Designing a minibinder against a putative acetyltransferase from Ekhidna

The target was a putative acetyltransferase from Ekhidna, with this sequence: MITIKEAKVDDVDEIIDLFESTVKAVNKKDYSPEQIAVWTSAKDQNIWSEKVKSQNFYLAKIGNEIVGFSSIDNSGYLDFMYVHKDFQGHGIAKSLLNQIELKARELELTKIHSSVSSTAQPFFKSQGFEVYDQEHKNINDIAFTNALMQKVL

The starting minibinder had this sequence: MSERERDRAALRTVLEFLAKVYHGEDYSDEDYATAASAVVDLFEQGDPELAEFAASLMTRAVAFREAGFFLSGRDQFRVLERLDEVGSR

Computed backbone of the complex, before any changes:
């Protein structure tokens, strides 16, 4: 049974723990404990706390375990989407997005939007988002490009 | 090689890897190892603030690609902009 719960500041430590355990599980190189600690530094904790405080965050849980989360700000910008890899195909992303859409309608928004990497575009298309523009950033002559995608409610 | 030139070379190595991950291109274990080594070099001998942002970007990119964390372009571009500011000093 998937339950959706609004995240509070008290949940930030659990979200950080999930992120850190995920990073450790996918890290293909051994870094020193000091270098790993910098990757999960207080800056990451402050960033997550600021996001939870300033956005509408939702947790997907099975029993007591967080298996996913997602967020939308008050302008309708979808900032995060995570589904635990061992729980793919359980409808978690759809359940989170349904809650995001409900919140957007409560805010009287007419659309949800995000800046979406090439890798994430197939998922967003499957959920009814469409591309309406692109954005670009160049750093050191290396281009980074995202699709601006939206879903009309 | 000057300290600035060394830091910019390490930064370019990290950014080339990040572009592969960000755009959904395949990358090898060697691609990852090279970028990770550049981050370590920045921590050990380079600008510590630059090292911190580079490590944060690599961690986020790998978490996104390997574990399904979607981070919007607003979050990614914010960190890239800070990296650009530090690297331009």
């Amino acid at each position: 049974m998937i339950t959706i719960k609004e995240a509070k500041v008290d949940d930030v430590d659990e979200i950080i723990d999930l992120f850190e355990s995920t990073v450790k599980a996918v890290n293909k190189k051994d870094y020193s404990p000091e270098q790993i600690a910098v990757w999960t530094s207080a800056k990451d904790q402050n960033i997550w706390s600021e996001k939870v405080k300033s956005q509408n965050f939702y947790l997907a849980k099975i029993g007591n375990e967080i298996v996913g989360f997602s967020s939308i700000d008050n302008s309708g910008y979808l900032d995060f989407m995570y589904v635990h890899k061992d729980f793919q195909g359980h409808g978690i992303a759809k359940s989170l997005l349904n809650q995001i859409e409900l919140k957007a309608r409560e805010l009287e928004l007419t659309k949800i939007h995000s800046s979406v990497s090439s890798t994430a575009q197939p998922f967003f298309k499957s959920q009814g988002f469409e591309v309406y523009d692109q954005e670009h950033k160049n750093i050191n002559d290396i281009a980074f490009t995202n699709a601006l995608m939206q879903k009309v409610l | 090689m000057s300290e600035r030139e060394r830091d910019r070379a390490a930064l370019r190595t990290v950014l080339e890897f990040l572009a592969k991950v960000y755009h959904g291109e395949d990358y090898s274990d060697e691609d990852y190892a090279t970028a990770a080594s550049a981050v370590v070099d920045l921590f050990e001998q380079g600008d510590p603030e630059l090292a911190e942002f580079a490590a944060s970007l690599m961690t986020r990119a790998v978490a996104f690609r390997e574990a399904g964390f979607f981070l919007s372009g607003r979050d990614q571009f914010r960190v890239l902009e800070r990296l650009d500011e530090v690297g331009s000093r």

All structures and outcomes were computed, not measured, and reflect how a structure prediction model rated each variant's interface.

The first candidate changed R to F at position 8 and L to M at position 15, both in binder helix 1, and scored far below the starting design, which remained the template for further changes. L15 had rested against target I139, N140 and F144, while R8 only grazed N140. The candidate could not be placed reliably, so its new contacts were unknown.

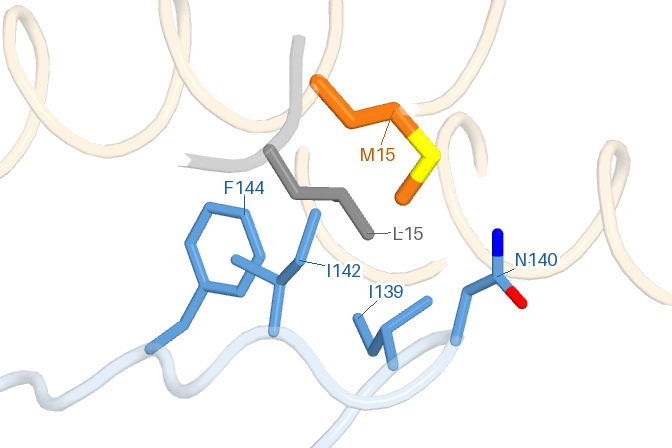
L to M at position 15 near target I139, N140 and F144, with the old side chain gray, the new one orange and target residues blue. The close-ups each come from a single predicted structure, whose polar contacts are dashed; the text goes by what most predictions agree on, which may be fewer bonds.

R to E at position 8 with R to L at position 12 scored below the template. Binder R12 had hydrogen bonded to the backbone of target N140 and leaned on I142. A leucine side chain cannot donate that bond, a plausible cost, although no dependable pose emerged.

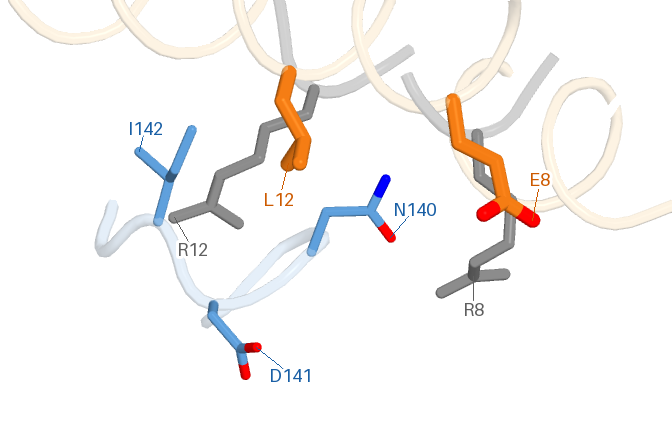
R to L at position 12 and R to E at position 8, near target N140, D141 and I142.

The next candidate paired L to Y at position 15 with E to M at position 66, in helix 3, and also scored below the template. It put a bulky ring where leucine had met target I139 and F144, and replaced a glutamate touching target V26. Its placement was too uncertain to suggest which mattered.

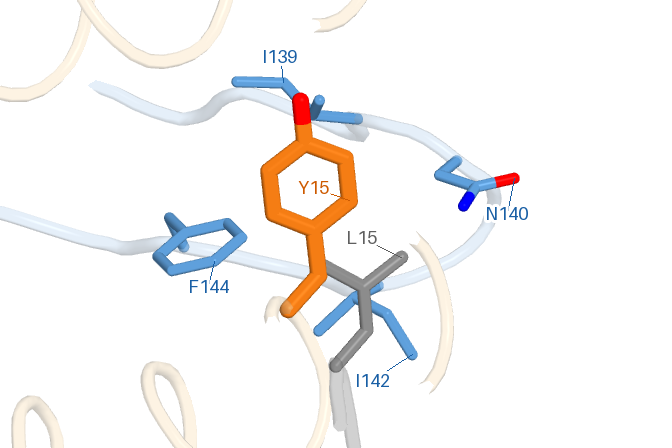
L to Y at position 15, beside target I139, N140 and F144.

A single change in helix 4, D to S at position 75, scored above the template and was carried forward. The aspartate had formed a salt bridge with target K51; serine hydrogen bonded to both K51 and target D79. A neutral hydroxyl probably suited this mixed pair of charges because it could engage the lysine without repelling the acid.

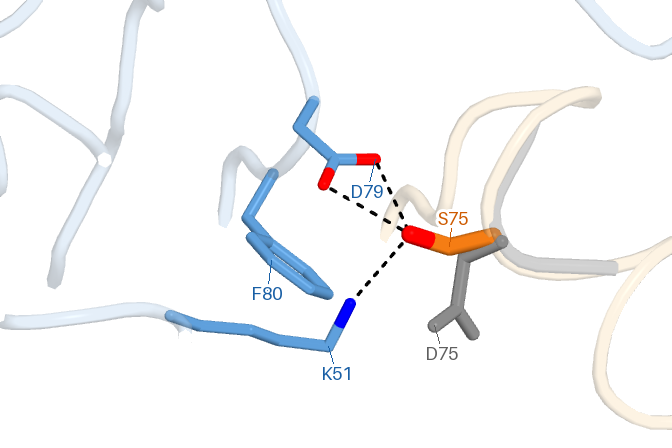
D to S at position 75, with target K51, D79 and F80.

Combining M to F at position 58 with S to D at position 75 scored far below the new template. In helix 3, binder F58 reached target W39, whereas methionine had only brushed Y31. Binder D75 regained its salt bridge to target K51 but sat near the like charge of D79. This fitted the repulsion idea, though F58 may have contributed.

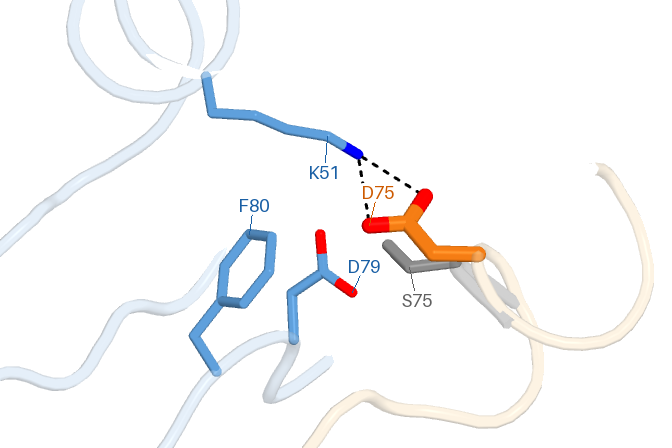
S to D at position 75, with target K51, D79 and F80.

With Y to D at position 22 and L to I at position 80, the candidate fell far below the template and had no trustworthy pose. Y22, in helix 1, had touched target S117 and F144 and hydrogen bonded to N146; L80, in helix 4, had covered target I139 and F144. A charge or a differently branched side chain may have fitted this greasy patch poorly.

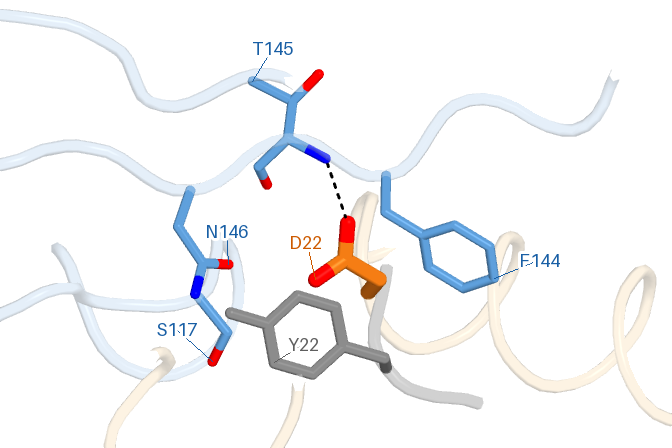
Y to D at position 22, near target S117, F144 and N146.

Y to H at position 22 and Y to F at position 32 together scored below the template. The histidine kept contact with target S117, F144 and N146 and added a hydrogen bond to the T145 backbone. In helix 2, F32 still lay against target Y31 but lacked the hydroxyl that had bonded to N27, one possible reason for the drop.

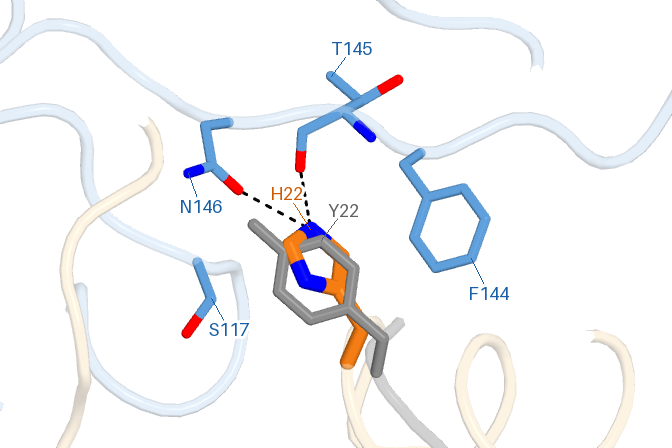
Y to H at position 22, near target S117, F144, T145 and N146.

Another helix 1 candidate, R to M at position 8 plus E to S at position 16, scored below the template. Position 8 stayed at the fringe of target N140. E16 had lain along target I142, which the shorter serine hardly reached, so side-chain length may have counted there.

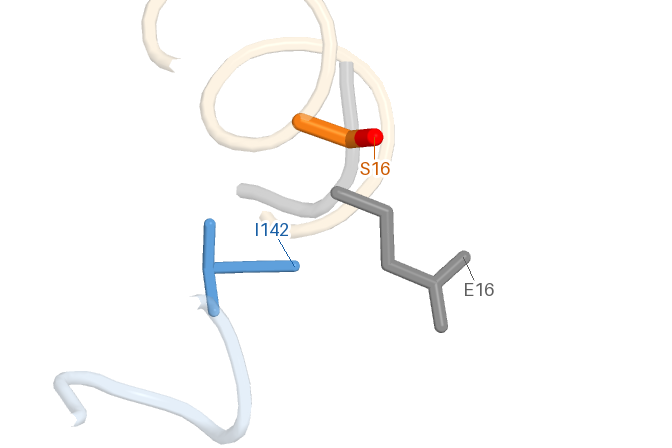
E to S at position 16, beside target I142.

Changing L to A at position 71, in the loop between helices 3 and 4, put the candidate below the template. Leucine had rested on target F80. With alanine the binder shifted, and position 71 instead touched target F124 and made a backbone hydrogen bond with M81. A larger side chain seemed to help hold the loop in register.

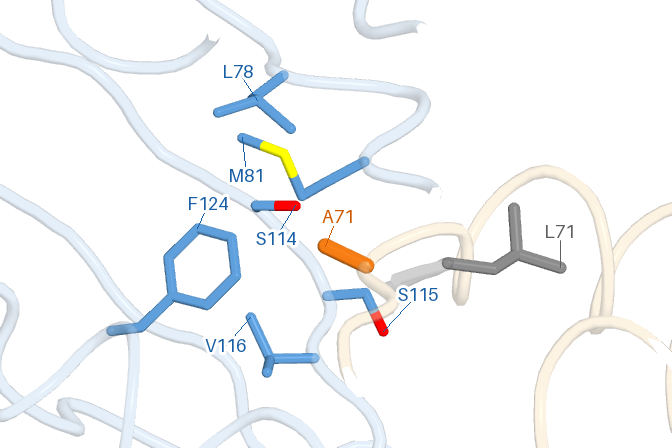
L to A at position 71, with the old binder laid onto the new pose, near target M81, V116 and F124.

A candidate carrying Y to H at position 22 and F to N at position 70 scored far below the template. Binder H22 made the same contacts as before. In the loop, F70 had nestled among target L78, F80, M81, V116, A120 and F124, and asparagine kept only the backbone bond to M81. Leaving that hydrophobic pocket unfilled was the likely main cost, although this change was not tested alone.

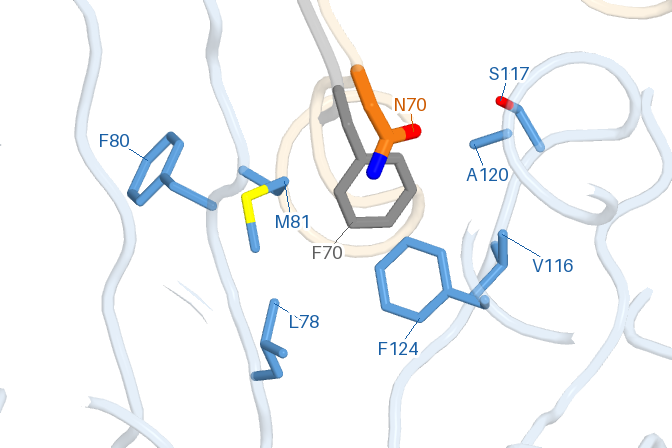
F to N at position 70, among target L78, F80, M81, V116 and F124.

L to G at position 15 with F to L at position 70 also landed far below the template. No reliable pose was found. Glycine removed the side chain that met target I139 and N140 and may have loosened helix 1, while leucine offered the pocket less bulk.

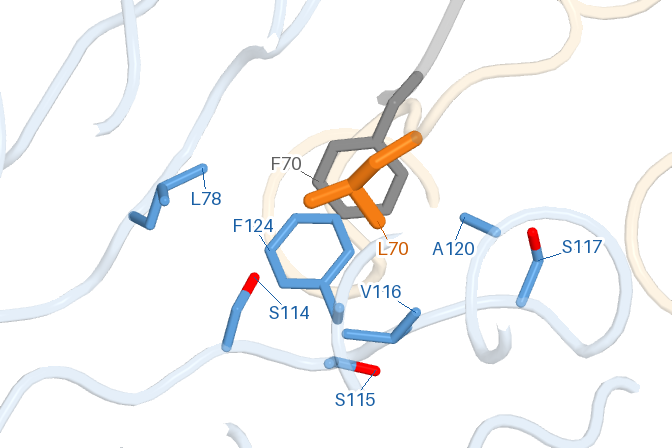
F to L at position 70, among target L78, V116, A120 and F124.

H to N at position 23 together with T to D at position 59 scored above the template, and both changes were kept. Binder N23 preserved hydrogen bonds to target S118 and the T145 backbone and added one to the A143 backbone; an amide, both donor and acceptor, suits an exposed strand edge. In helix 3, D59 only skimmed target N27, where threonine had contacted N27 and W39. The asparagine looked the likelier contributor, but the two were not separated.

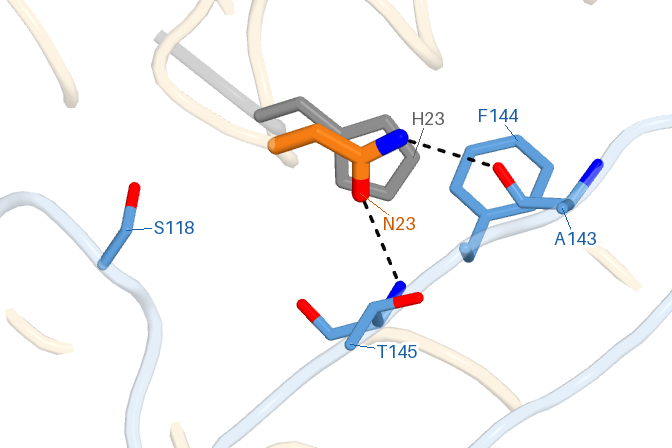
H to N at position 23, with target S118, A143 and T145.

F to M at position 43 and F to R at position 53 scored above that template, and the candidate replaced it. Neither phenylalanine had touched the target consistently. The flexible M43, in helix 2, now reached target V38, perhaps a useful hydrophobic contact. R53, in helix 3, made no lasting contact, so the interface did not explain any part it played.

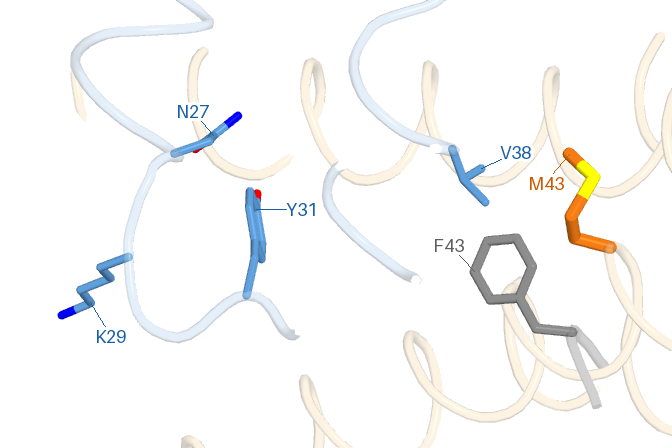
F to M at position 43, with target Y31 and V38.

The pairing of E to R at position 66 and F to L at position 70 scored below the template. Arginine largely gave up the contact with target V26. Leucine held the backbone bond to target M81 and still touched V116, A120 and F124, but lost L78, D79, F80 and S114, suggesting that it filled the pocket less completely than the ring.

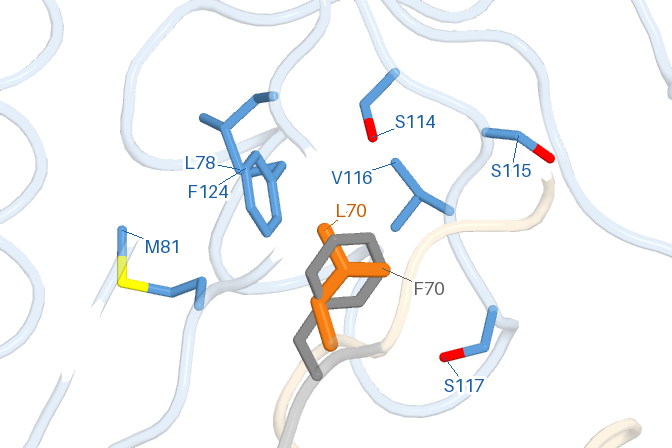
F to L at position 70, near target L78, M81, S114 and F124.

E to R at position 52 with L to M at position 71 scored above the template and became the new one. In helix 3, R52 remained at the edge of target V38 and S41 and also grazed A42. M71 lay on target F80, as leucine had. Elsewhere, binder D29 gained a salt bridge to target K24, and binder V40 gained target Y31 and W39. The changed residues' own contacts did not explain the gain.

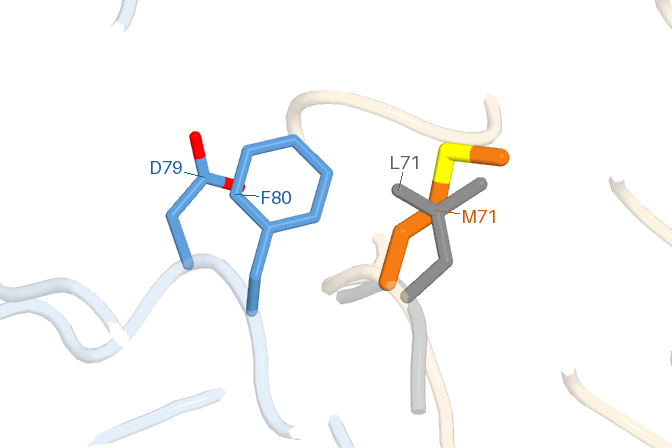
L to M at position 71, beside target D79 and F80.

A to R at position 36 plus R to T at position 60 scored below the template. In helix 2, the small A36 had sat against target W39, whereas arginine met Y31. In helix 3, threonine kept target F19 but lost both W48 and the salt bridge to D44, which had suited arginine's long, charged side chain. Either change could have hurt.

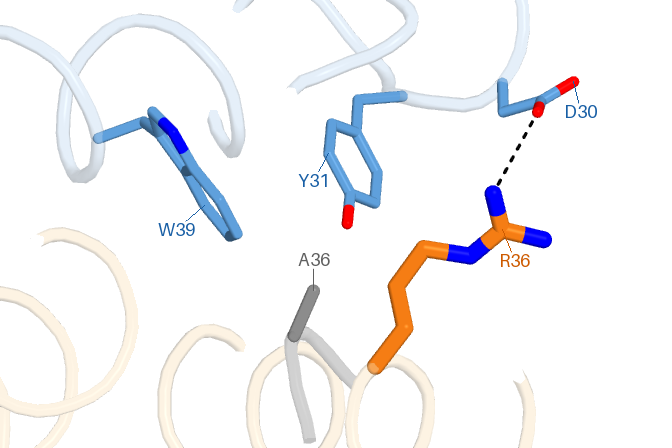
A to R at position 36, near target D30, Y31 and W39.

When R to E at position 8 accompanied A to R at position 36, the candidate again scored below the template. Position 8 had no persistent contact either way. As before, R36 traded target W39 for Y31, binder V40 lost target W39, and binder D29 lost its salt bridge to target K24. The repetition suggested that arginine's bulk disturbed the seating of helix 2.

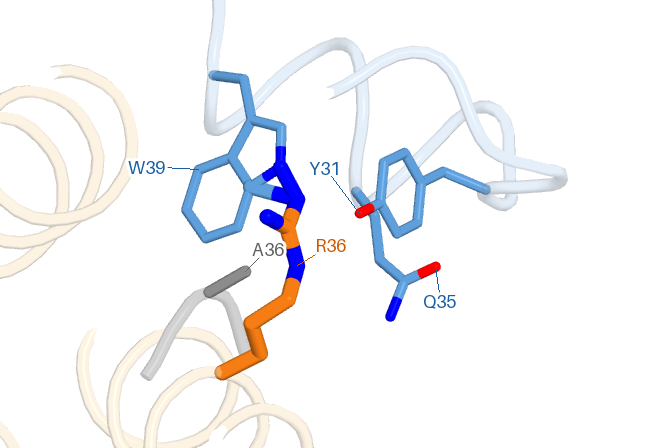
A to R at position 36, near target Y31, Q35 and W39.

The best design therefore carried N23, M43, R52, R53, D59, M71 and S75. It scored far above the starting design, with a confidently predicted interface, and had this sequence: MSERERDRAALRTVLEFLAKVYNGEDYSDEDYATAASAVVDLMEQGDPELARRAASLMDRAVAFREAGFFMSGRSQFRVLERLDEVGSR

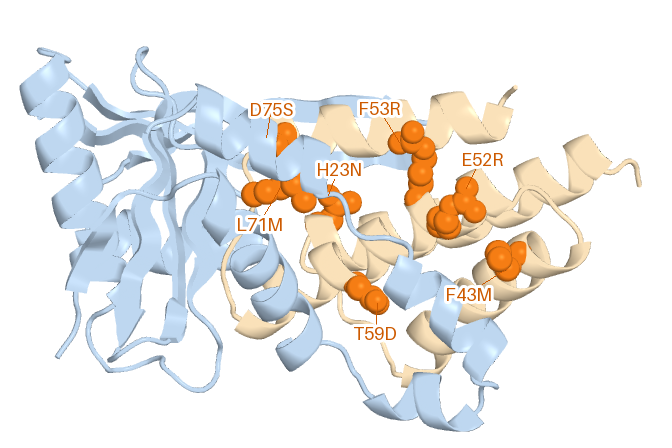
The whole final complex, with the target pale blue, the binder pale orange and side chains that differ from the start as orange spheres.

The predictions favored a binder anchored by its loop and the start of helix 4. That meant an aromatic F70 in the target's hydrophobic pocket, a long nonpolar residue at 71 against target F80, and backbone hydrogen bonds from binder 70, 72 and 73 to target M81, D79 and S115. At binder position 75, a small neutral hydroxyl suited target K51 and D79.

Around this anchor, the favored designs covered target I139 to N146 with R12, L15, E16, Y22, F77 and L80, and offered the target backbone an amide at 23. They kept a small residue at 36 against target W39, methionine at 43 against target V38, and arginine at 60 beside target D44. The predictions disfavored an acid at 75 and alanine at 71. With less certainty, because the changes came in pairs, they also argued against a smaller or polar residue at 70, arginine at 36, and replacing L15 or Y22.